Reshaping a nanobody against a Spo0A homolog

The target was a stage 0 sporulation protein A homolog from Bacillota, possibly a single domain of it: MRILIAEDDLGSRVYMQHFLKCFGECDLTADGIETVDAFLMAWEEGEPYDLICLDIMMPKLDGLKVLKIIRDLEKKDRLKKISRQPSL

The starting binder was a nanobody of 119 residues: QVQLQESGGGLVQAGGSLRLSCAASGTSIKYSSIGWYRQAPGKQREWVAGIIYKDVTSYADFVKGRFTISRDNAKNTVFLQMNSLKPEDTAVYYCNREGSYRSDEGNPWGKGTQVTVSS

Modelled complex:
Amino acid sequence: MRILIAEDDLGSRVYMQHFLKCFGECDLTADGIETVDAFLMAWEEGEPYDLICLDIMMPKLDGLKVLKIIRDLEKKDRLKKISRQPSL
Amino acid sequence: QVQLQESGGGLVQAGGSLRLSCAASGTSIKYSSIGWYRQAPGKQREWVAGIIYKDVTSYADFVKGRFTISRDNAKNTVFLQMNSLKPEDTAVYYCNREGSYRSDEGNPWGKGTQVTVSS
Repeated sequence: MRILIAEDDLGSRVYMQHFLKCFGECDLTADGIETVDAFLMAWEEGEPYDLICLDIMMPKLDGLKVLKIIRDLEKKDRLKKISRQPSL
Repeated sequence: QVQLQESGGGLVQAGGSLRLSCAASGTSIKYSSIGWYRQAPGKQREWVAGIIYKDVTSYADFVKGRFTISRDNAKNTVFLQMNSLKPEDTAVYYCNREGSYRSDEGNPWGKGTQVTVSS
């Protein structure tokens, strides 16, 4: 299982990685642009993420805008459904 | 690993326009994420806009539709079109690589290009 953890807070990011690593490989990002970049790289490699844990409050591109970009790309290419996690 | 050169700054009246260039050398920027940043004297550098793979764009809230980021792959250059300029836009503008996922390397900052907006 391939997991993307998008979280700008270092403590939260490390905690989530520690908790989720038993379920699969975790990739970490800290802002919205880095997150979209990671999503697109995985998609172009043919190994899309199975789970995306997305914080709403992130620098450069907030999680709602990230989610909109991901949904638009999935609509065109029928990628796996993405789990949404709000910041609270 | 990518060398970026900022240009196109200058002195302009409020309400005017400037087009900044971020010319890349060494490697193609077709698949790179490039951002524009600015720094006024005594302030921290702040993000202005970014262009991502497949020309997806994002802007800081203060831009409010006044700036447009674009990429010309034939020229290996990213542009920032700045319209309706205000005195608070006065700063040194820098471009840099963004979204270096799975890479810990930072790209060094260039000298930047000065934008001065008079009232």

The site lay along a target helix bearing greasy Ile33, Val36 and Leu40 among acidic Glu34, Asp37, Glu44 and Glu45, with a strand at Asp27 and a loop at Lys60 nearby. The nanobody's CDR2 and CDR3 loops rested against this surface, while its framework Tyr37 and Trp47 met the target's Lys60. Both chains are numbered sequentially, with no antibody scheme.

Every structure and effect here was computed by a predictive model, and none was measured. Each variant was built on the best design so far, the working design, and compared with it. Mutations always refer to the binder.

The first variant combined E98F and R102K in CDR3. Glu98 had touched the target's Ile33 and formed a salt bridge with its Lys60, while Arg102 paired with the target's Asp27 and Glu45, close to its like-charged Arg2. The variant was predicted to bind worse, and the model could not place it reliably. Phenylalanine cannot form a salt bridge, which may have mattered, though lysine's shorter reach could also have contributed.

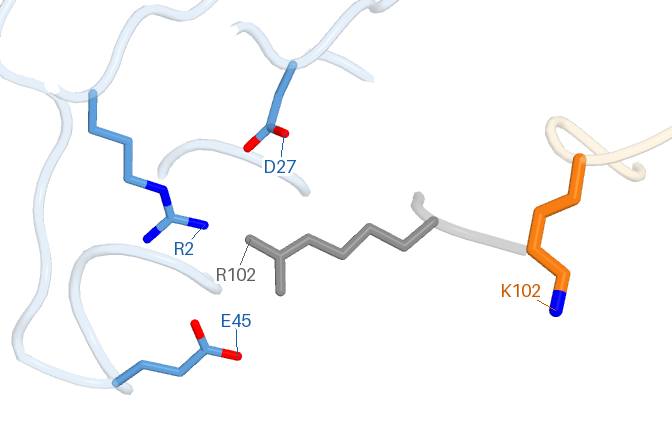
R102K laid onto the earlier pose near target Arg2, Asp27 and Glu45, with the old side chain gray, the new one orange and target residues blue. Dashes in these pictures mark polar contacts in a single prediction; some don't hold up in repeat predictions, and the text doesn't count them.

Next came S33P in CDR1 and K54I in CDR2. Ser33 had grazed the target's Ile33 and Asp37, and Lys54 had made a salt bridge with its Glu44. The modelled interface improved, and this became the working design. Pro33 settled against the target's Asp37, Ile54 reached its Leu40 and Leu73, and binder Ser58 gained contact with target Leu61. Covering leucines may have been worth more than an exposed charge pair, although proline could share the credit.

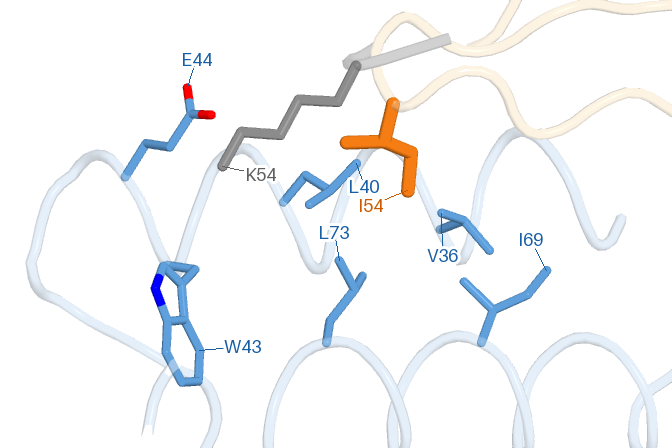
K54I near target Leu40, Glu44 and Leu73.

I52T in CDR2 was paired with S100K in CDR3. Ile52 had lain against the target's Ile33 and Val36, and Ser100 had brushed its Glu34. Predicted affinity fell. Thr52 kept only Val36, and Lys100 merely skimmed the nearby acids. The binder shifted, losing contacts that included the salt bridge from its Arg102 to target Glu45, so the added charge apparently bought little.

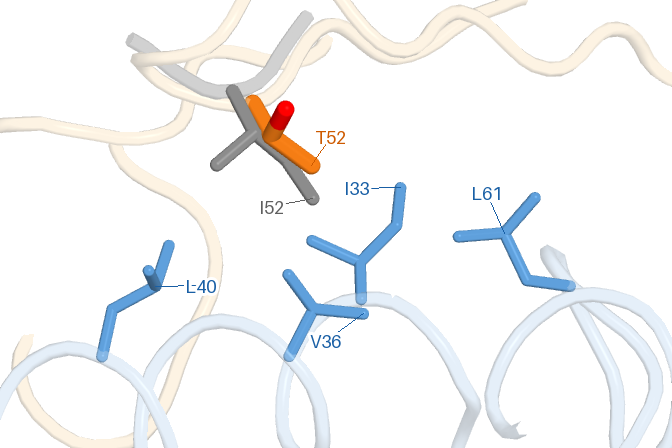
I52T near target Ile33 and Val36.

P33T and V56I changed the proline beside the target's Asp37 and a CDR2 valine resting on its Ile69. The predicted loss was large, and no dependable arrangement of the complex emerged. Losing proline's rigidity or crowding position 56 could each have been responsible.

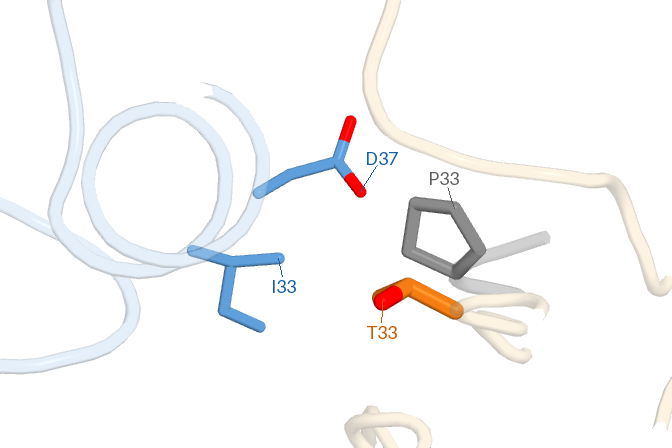
P33T near target Ile33 and Asp37.

I52T was then tried alone, again replacing the isoleucine on the target's Ile33 and Val36. Predicted binding was weaker. Thr52 only grazed both, and a new contact between binder Tyr101 and target Glu34 did not compensate. In this setting, the smaller, more polar side chain seemed to leave the greasy patch poorly covered.

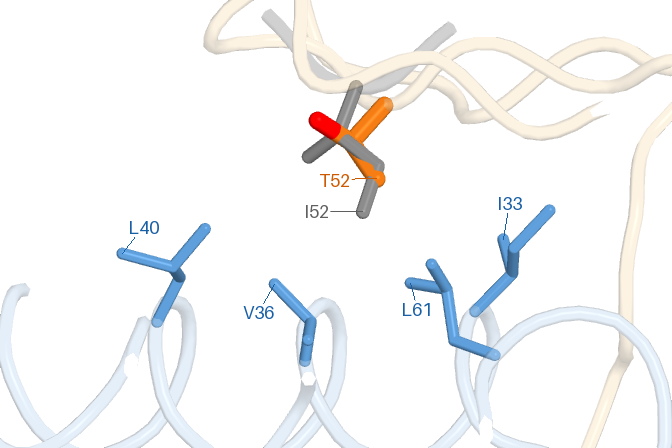
I52T on its own, near target Ile33, Val36 and Leu40.

Another CDR3 variant carried E98P and R102T. Glu98 still met the target's Ile33 and Lys60, and Arg102 now lay along its Met41 while pairing with Glu45. The modelled interface deteriorated sharply, leaving no trustworthy pose. Both residues had lost the charge needed for their salt bridges, and proline may also have distorted the loop.

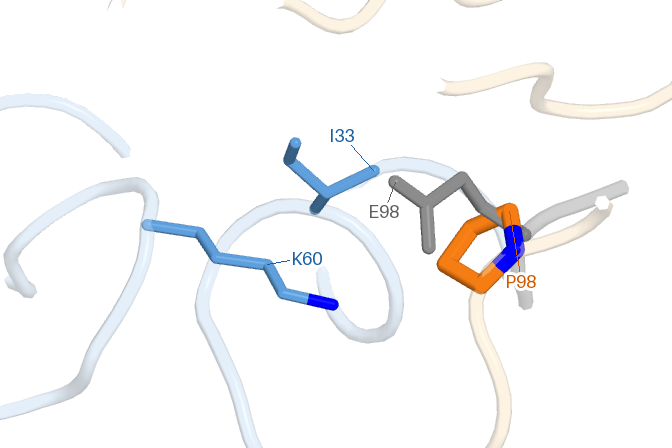
E98P near target Ile33 and Lys60.

I54L swapped the isoleucine touching the target's Leu40 and Leu73 for its isomer. The result was a predicted loss. Leu54 made only a glancing contact with Leu73, and binder Ser58 came away from target Leu61. The two side chains are similarly greasy, so the position of the branch probably decided the fit.

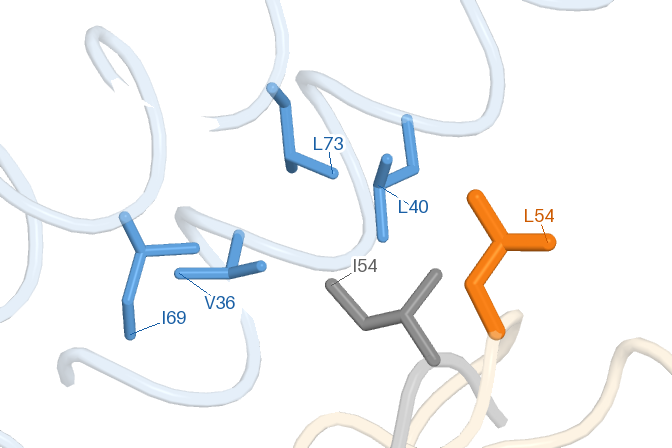
I54L near target Leu40 and Leu73.

V56T and S58I were made together in CDR2. Val56 had touched the target's Ile69, and Ser58 had touched its Leu61 and hydrogen bonded to the backbone of its Lys60. This variant was predicted to bind worse. Ile58 kept Leu61 but had no hydroxyl for the hydrogen bond, Thr56 hardly reached the target, and binder Ile54 lost both target leucines. The pair plausibly put polar and greasy groups where each was less useful.

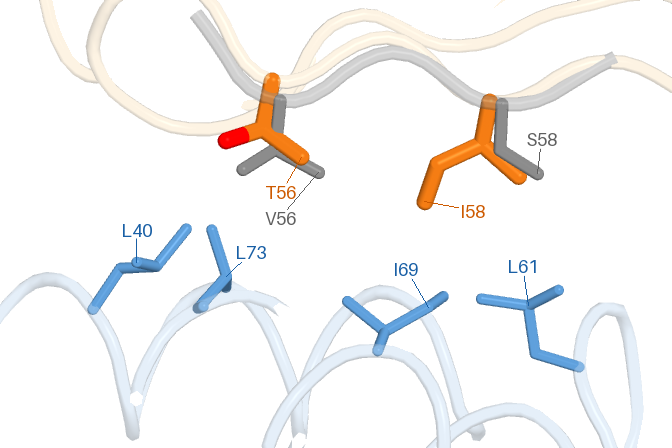
V56T and S58I near target Leu61, Ile69 and Leu73, with the old binder laid onto the new pose.

R97Y and S100I altered two CDR3 residues, an arginine with no consistent target partner and the serine grazing the target's Glu34. Predicted affinity was essentially unchanged, and the working design stayed. Tyr97 found no partner either. Ile100 lay against the target's Asp37, Ala38 and Met41 and made a backbone hydrogen bond to Asp37, but binder Tyr101 lost its packing against target Asp27 and Ala38. The gains and losses seem to have cancelled.

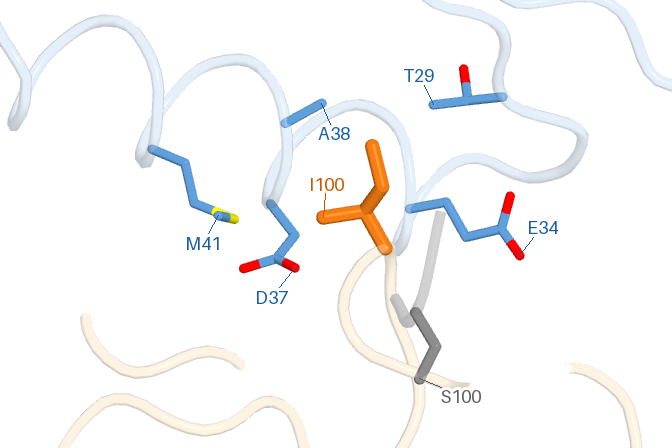
S100I near target Asp37, Ala38 and Met41.

Y53L replaced a CDR2 tyrosine that touched the target's Leu40 and hydrogen bonded to its Glu44. Predicted binding held about level, so the mutation was not kept. Leu53 took up the target's Leu40 and Leu73 while binder Ile54 let go of them. One residue had apparently inherited its neighbor's job, and the bond to Glu44 looked dispensable.

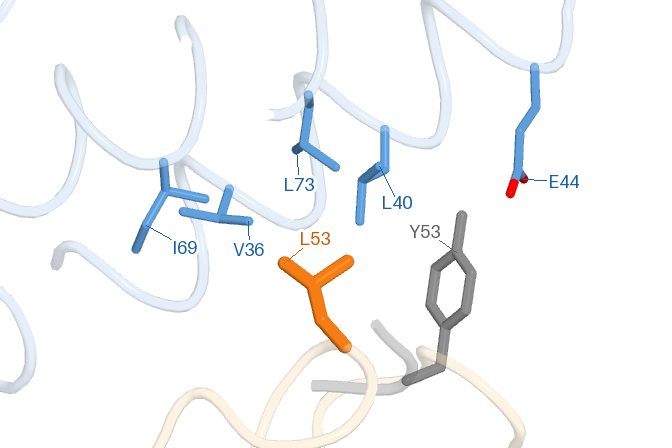
Y53L near target Leu40, Glu44 and Leu73.

G50D changed a CDR2 glycine in faint contact with the target's Ile33. Predicted affinity fell steeply, and the model found no convincing placement. An aspartate here would probably have forced a charge into a tight, greasy space.

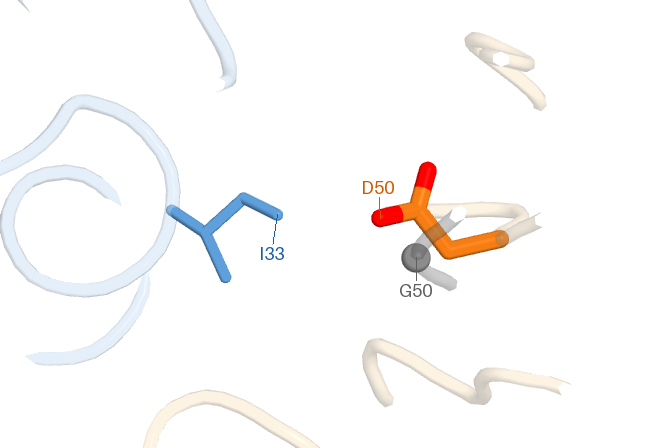
G50D near target Ile33.

P33Y and R102D replaced the proline on the target's Asp37 and the arginine on its Met41 and Glu45. The variant was predicted to bind far worse, with no reliable pose. Aspartate would be expected to repel Glu45, and tyrosine may have been too bulky against the helix, but the effects could not be separated.

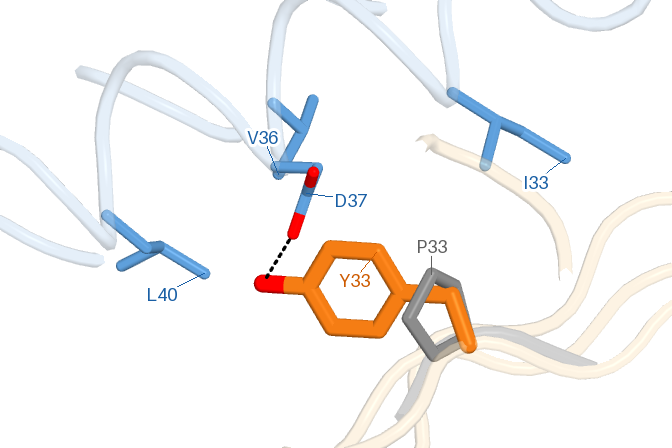
P33Y near target Ile33, Val36 and Asp37.

I52L and Y53T changed adjacent CDR2 residues, the isoleucine on the target's Ile33 and Val36 and the tyrosine on its Leu40 and Glu44. They brought a predicted gain and entered the working design. Leu52 kept both partners, while Thr53 only brushed Leu40. Binder Arg97 now formed a salt bridge with target Asp37, and binder Tyr101 touched target Glu34, though binder Ser58 lost target Leu61. Removing the large ring may have let CDR3 settle closer, but neither mutation was tested alone.

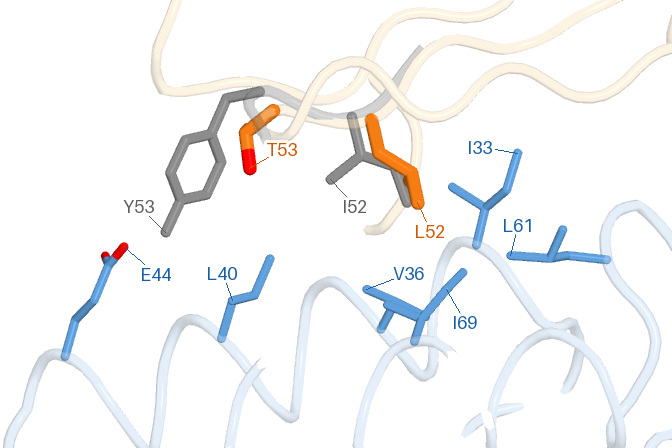
I52L and Y53T near target Ile33, Val36, Leu40 and Glu44.

P33L and L52M followed, at residues touching the target's Asp37 and its Ile33 and Val36, respectively. Predicted binding was much weaker. The new side chains kept those same partners, but the salt bridge from binder Arg97 to target Asp37 disappeared. Longer side chains may have nudged it apart, though the contacts hardly explained so large a drop.

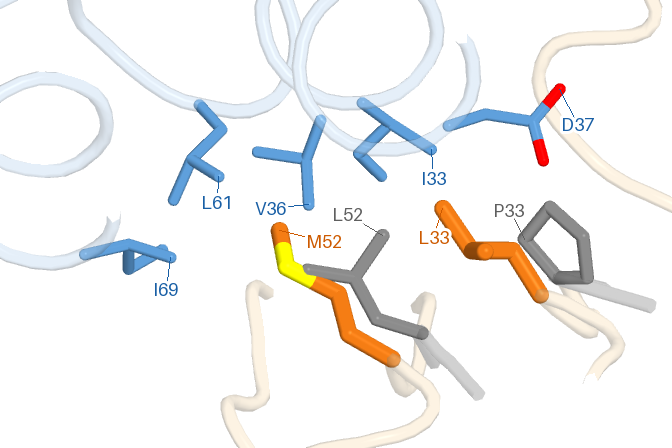
P33L and L52M near target Ile33, Val36 and Asp37.

I54A trimmed the isoleucine lying on the target's Leu40 and Leu73. The modelled interface deteriorated badly. Ala54 had no lasting contact, binder Trp47 and Leu52 lost the target's Ile33, and binder Arg97 lost its salt bridge. Together with I54L, this suggested that isoleucine's size and shape helped seat the whole binder.

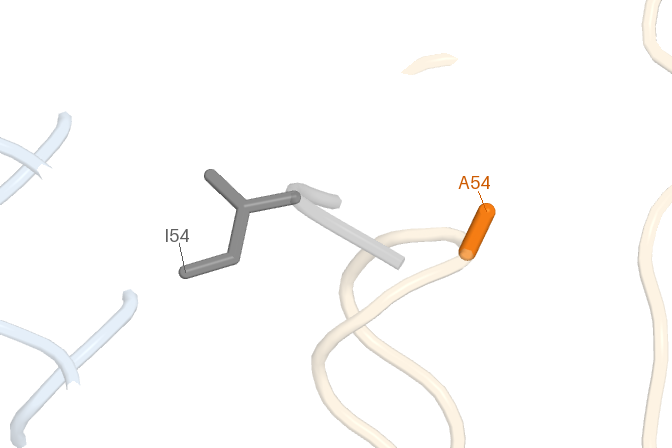
I54A with the old binder laid onto the new pose and no target residue close enough to draw.

L52T replaced the leucine on the target's Ile33 and Val36. Predicted affinity rose, and the mutation was carried forward. Thr52 touched just Val36, and binder Trp47 lost target Ile33. However, binder Val56 gained target Leu61, Glu98 pressed against target Lys60, and Tyr101 made a backbone hydrogen bond to target Glu34. Threonine had been unfavorable here beside Tyr53, so its value seemed to depend on context. With Thr53 next door, it may have let the surrounding residues close in.

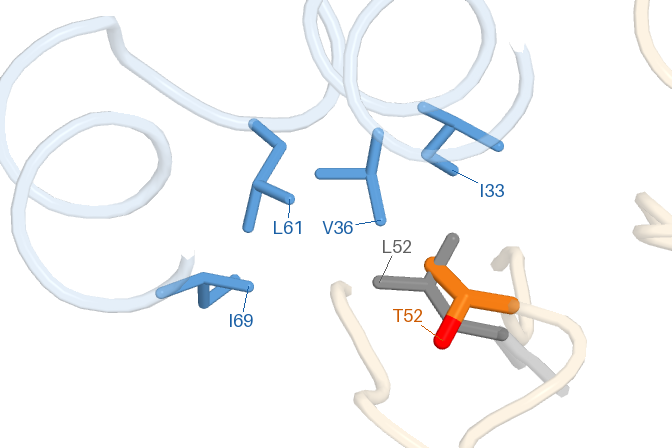
L52T near target Ile33, Val36 and Leu61.

T52Y was combined with G99E in CDR3. Thr52 had rested on the target's Val36, and Gly99 had skimmed its Glu34 and Asp37. A large predicted loss followed, and the model could not settle on a complex. The ring may have crowded the helix, and the glutamate would have faced two like charges.

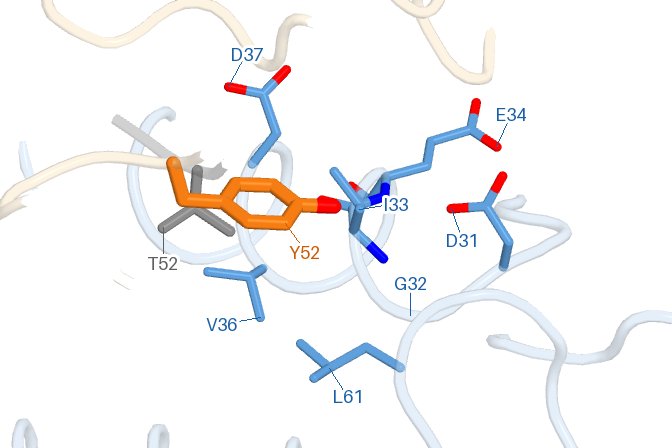
T52Y laid onto the earlier pose near target Ile33, Val36 and Asp37.

T52V exchanged the hydroxyl of the threonine beside the target's Val36 for a methyl group. This variant was predicted to bind much worse. Val52 touched the target's Ile33 instead of Val36. No hydrogen bond had been seen for Thr52, so the contacts left the size of this effect unexplained.

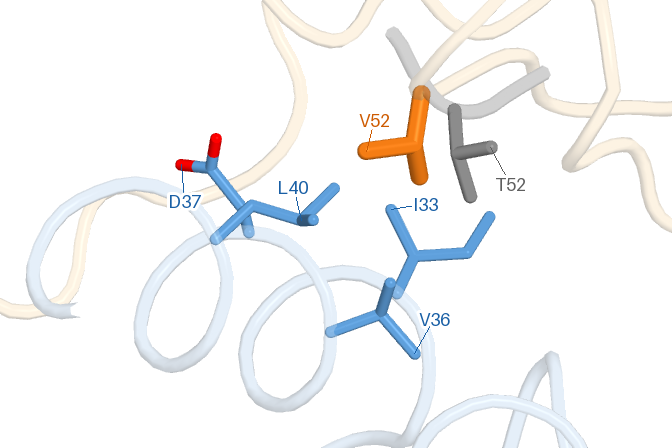
T52V near target Ile33 and Val36.

The best design overall carried S33P, I52T, Y53T and K54I: QVQLQESGGGLVQAGGSLRLSCAASGTSIKYSPIGWYRQAPGKQREWVAGITTIDVTSYADFVKGRFTISRDNAKNTVFLQMNSLKPEDTAVYYCNREGSYRSDEGNPWGKGTQVTVSS

It was predicted to bind far better than the starting nanobody, although its modelled interface was only moderately confident.

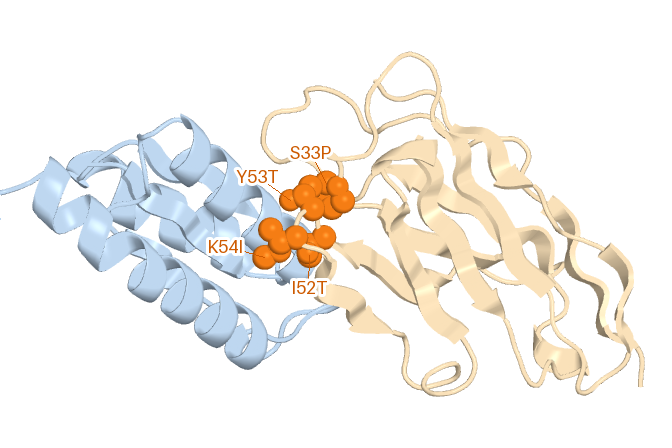
The final complex, with the target pale blue, the binder pale orange and side chains that differ from the start as orange spheres.

For this target, the predictions favored a closely fitted CDR2 over the greasy patch formed by target Val36, Leu40, Leu61 and Ile69. Binder position 54 had the clearest need, preferring isoleucine to leucine or alanine, and Val56 covered target Leu61 and Ile69. Position 52 did best with threonine, but only once Thr53 was beside it, so those two are best chosen together. Pro33 sat against target Asp37, and every variant replacing it fared much worse, though always with a second mutation.

Around that patch, the favored design kept polar partners for the target's charges. Binder Tyr37, Ser58 and Glu98 held target Lys60, Arg97 paired with target Asp37, and Arg102 with target Glu45, while the ring of Tyr101 spread from target Asp27 to Met41. The predictions argued against an acid in place of binder Gly50 and against valine at 52 in the final setting. Less directly, since the evidence came from paired mutations, they discouraged bulk at 33 or 52, an acid at 99, and giving up Glu98 and Arg102. Extra contacts offered no predicted benefit when they merely displaced a neighbor's.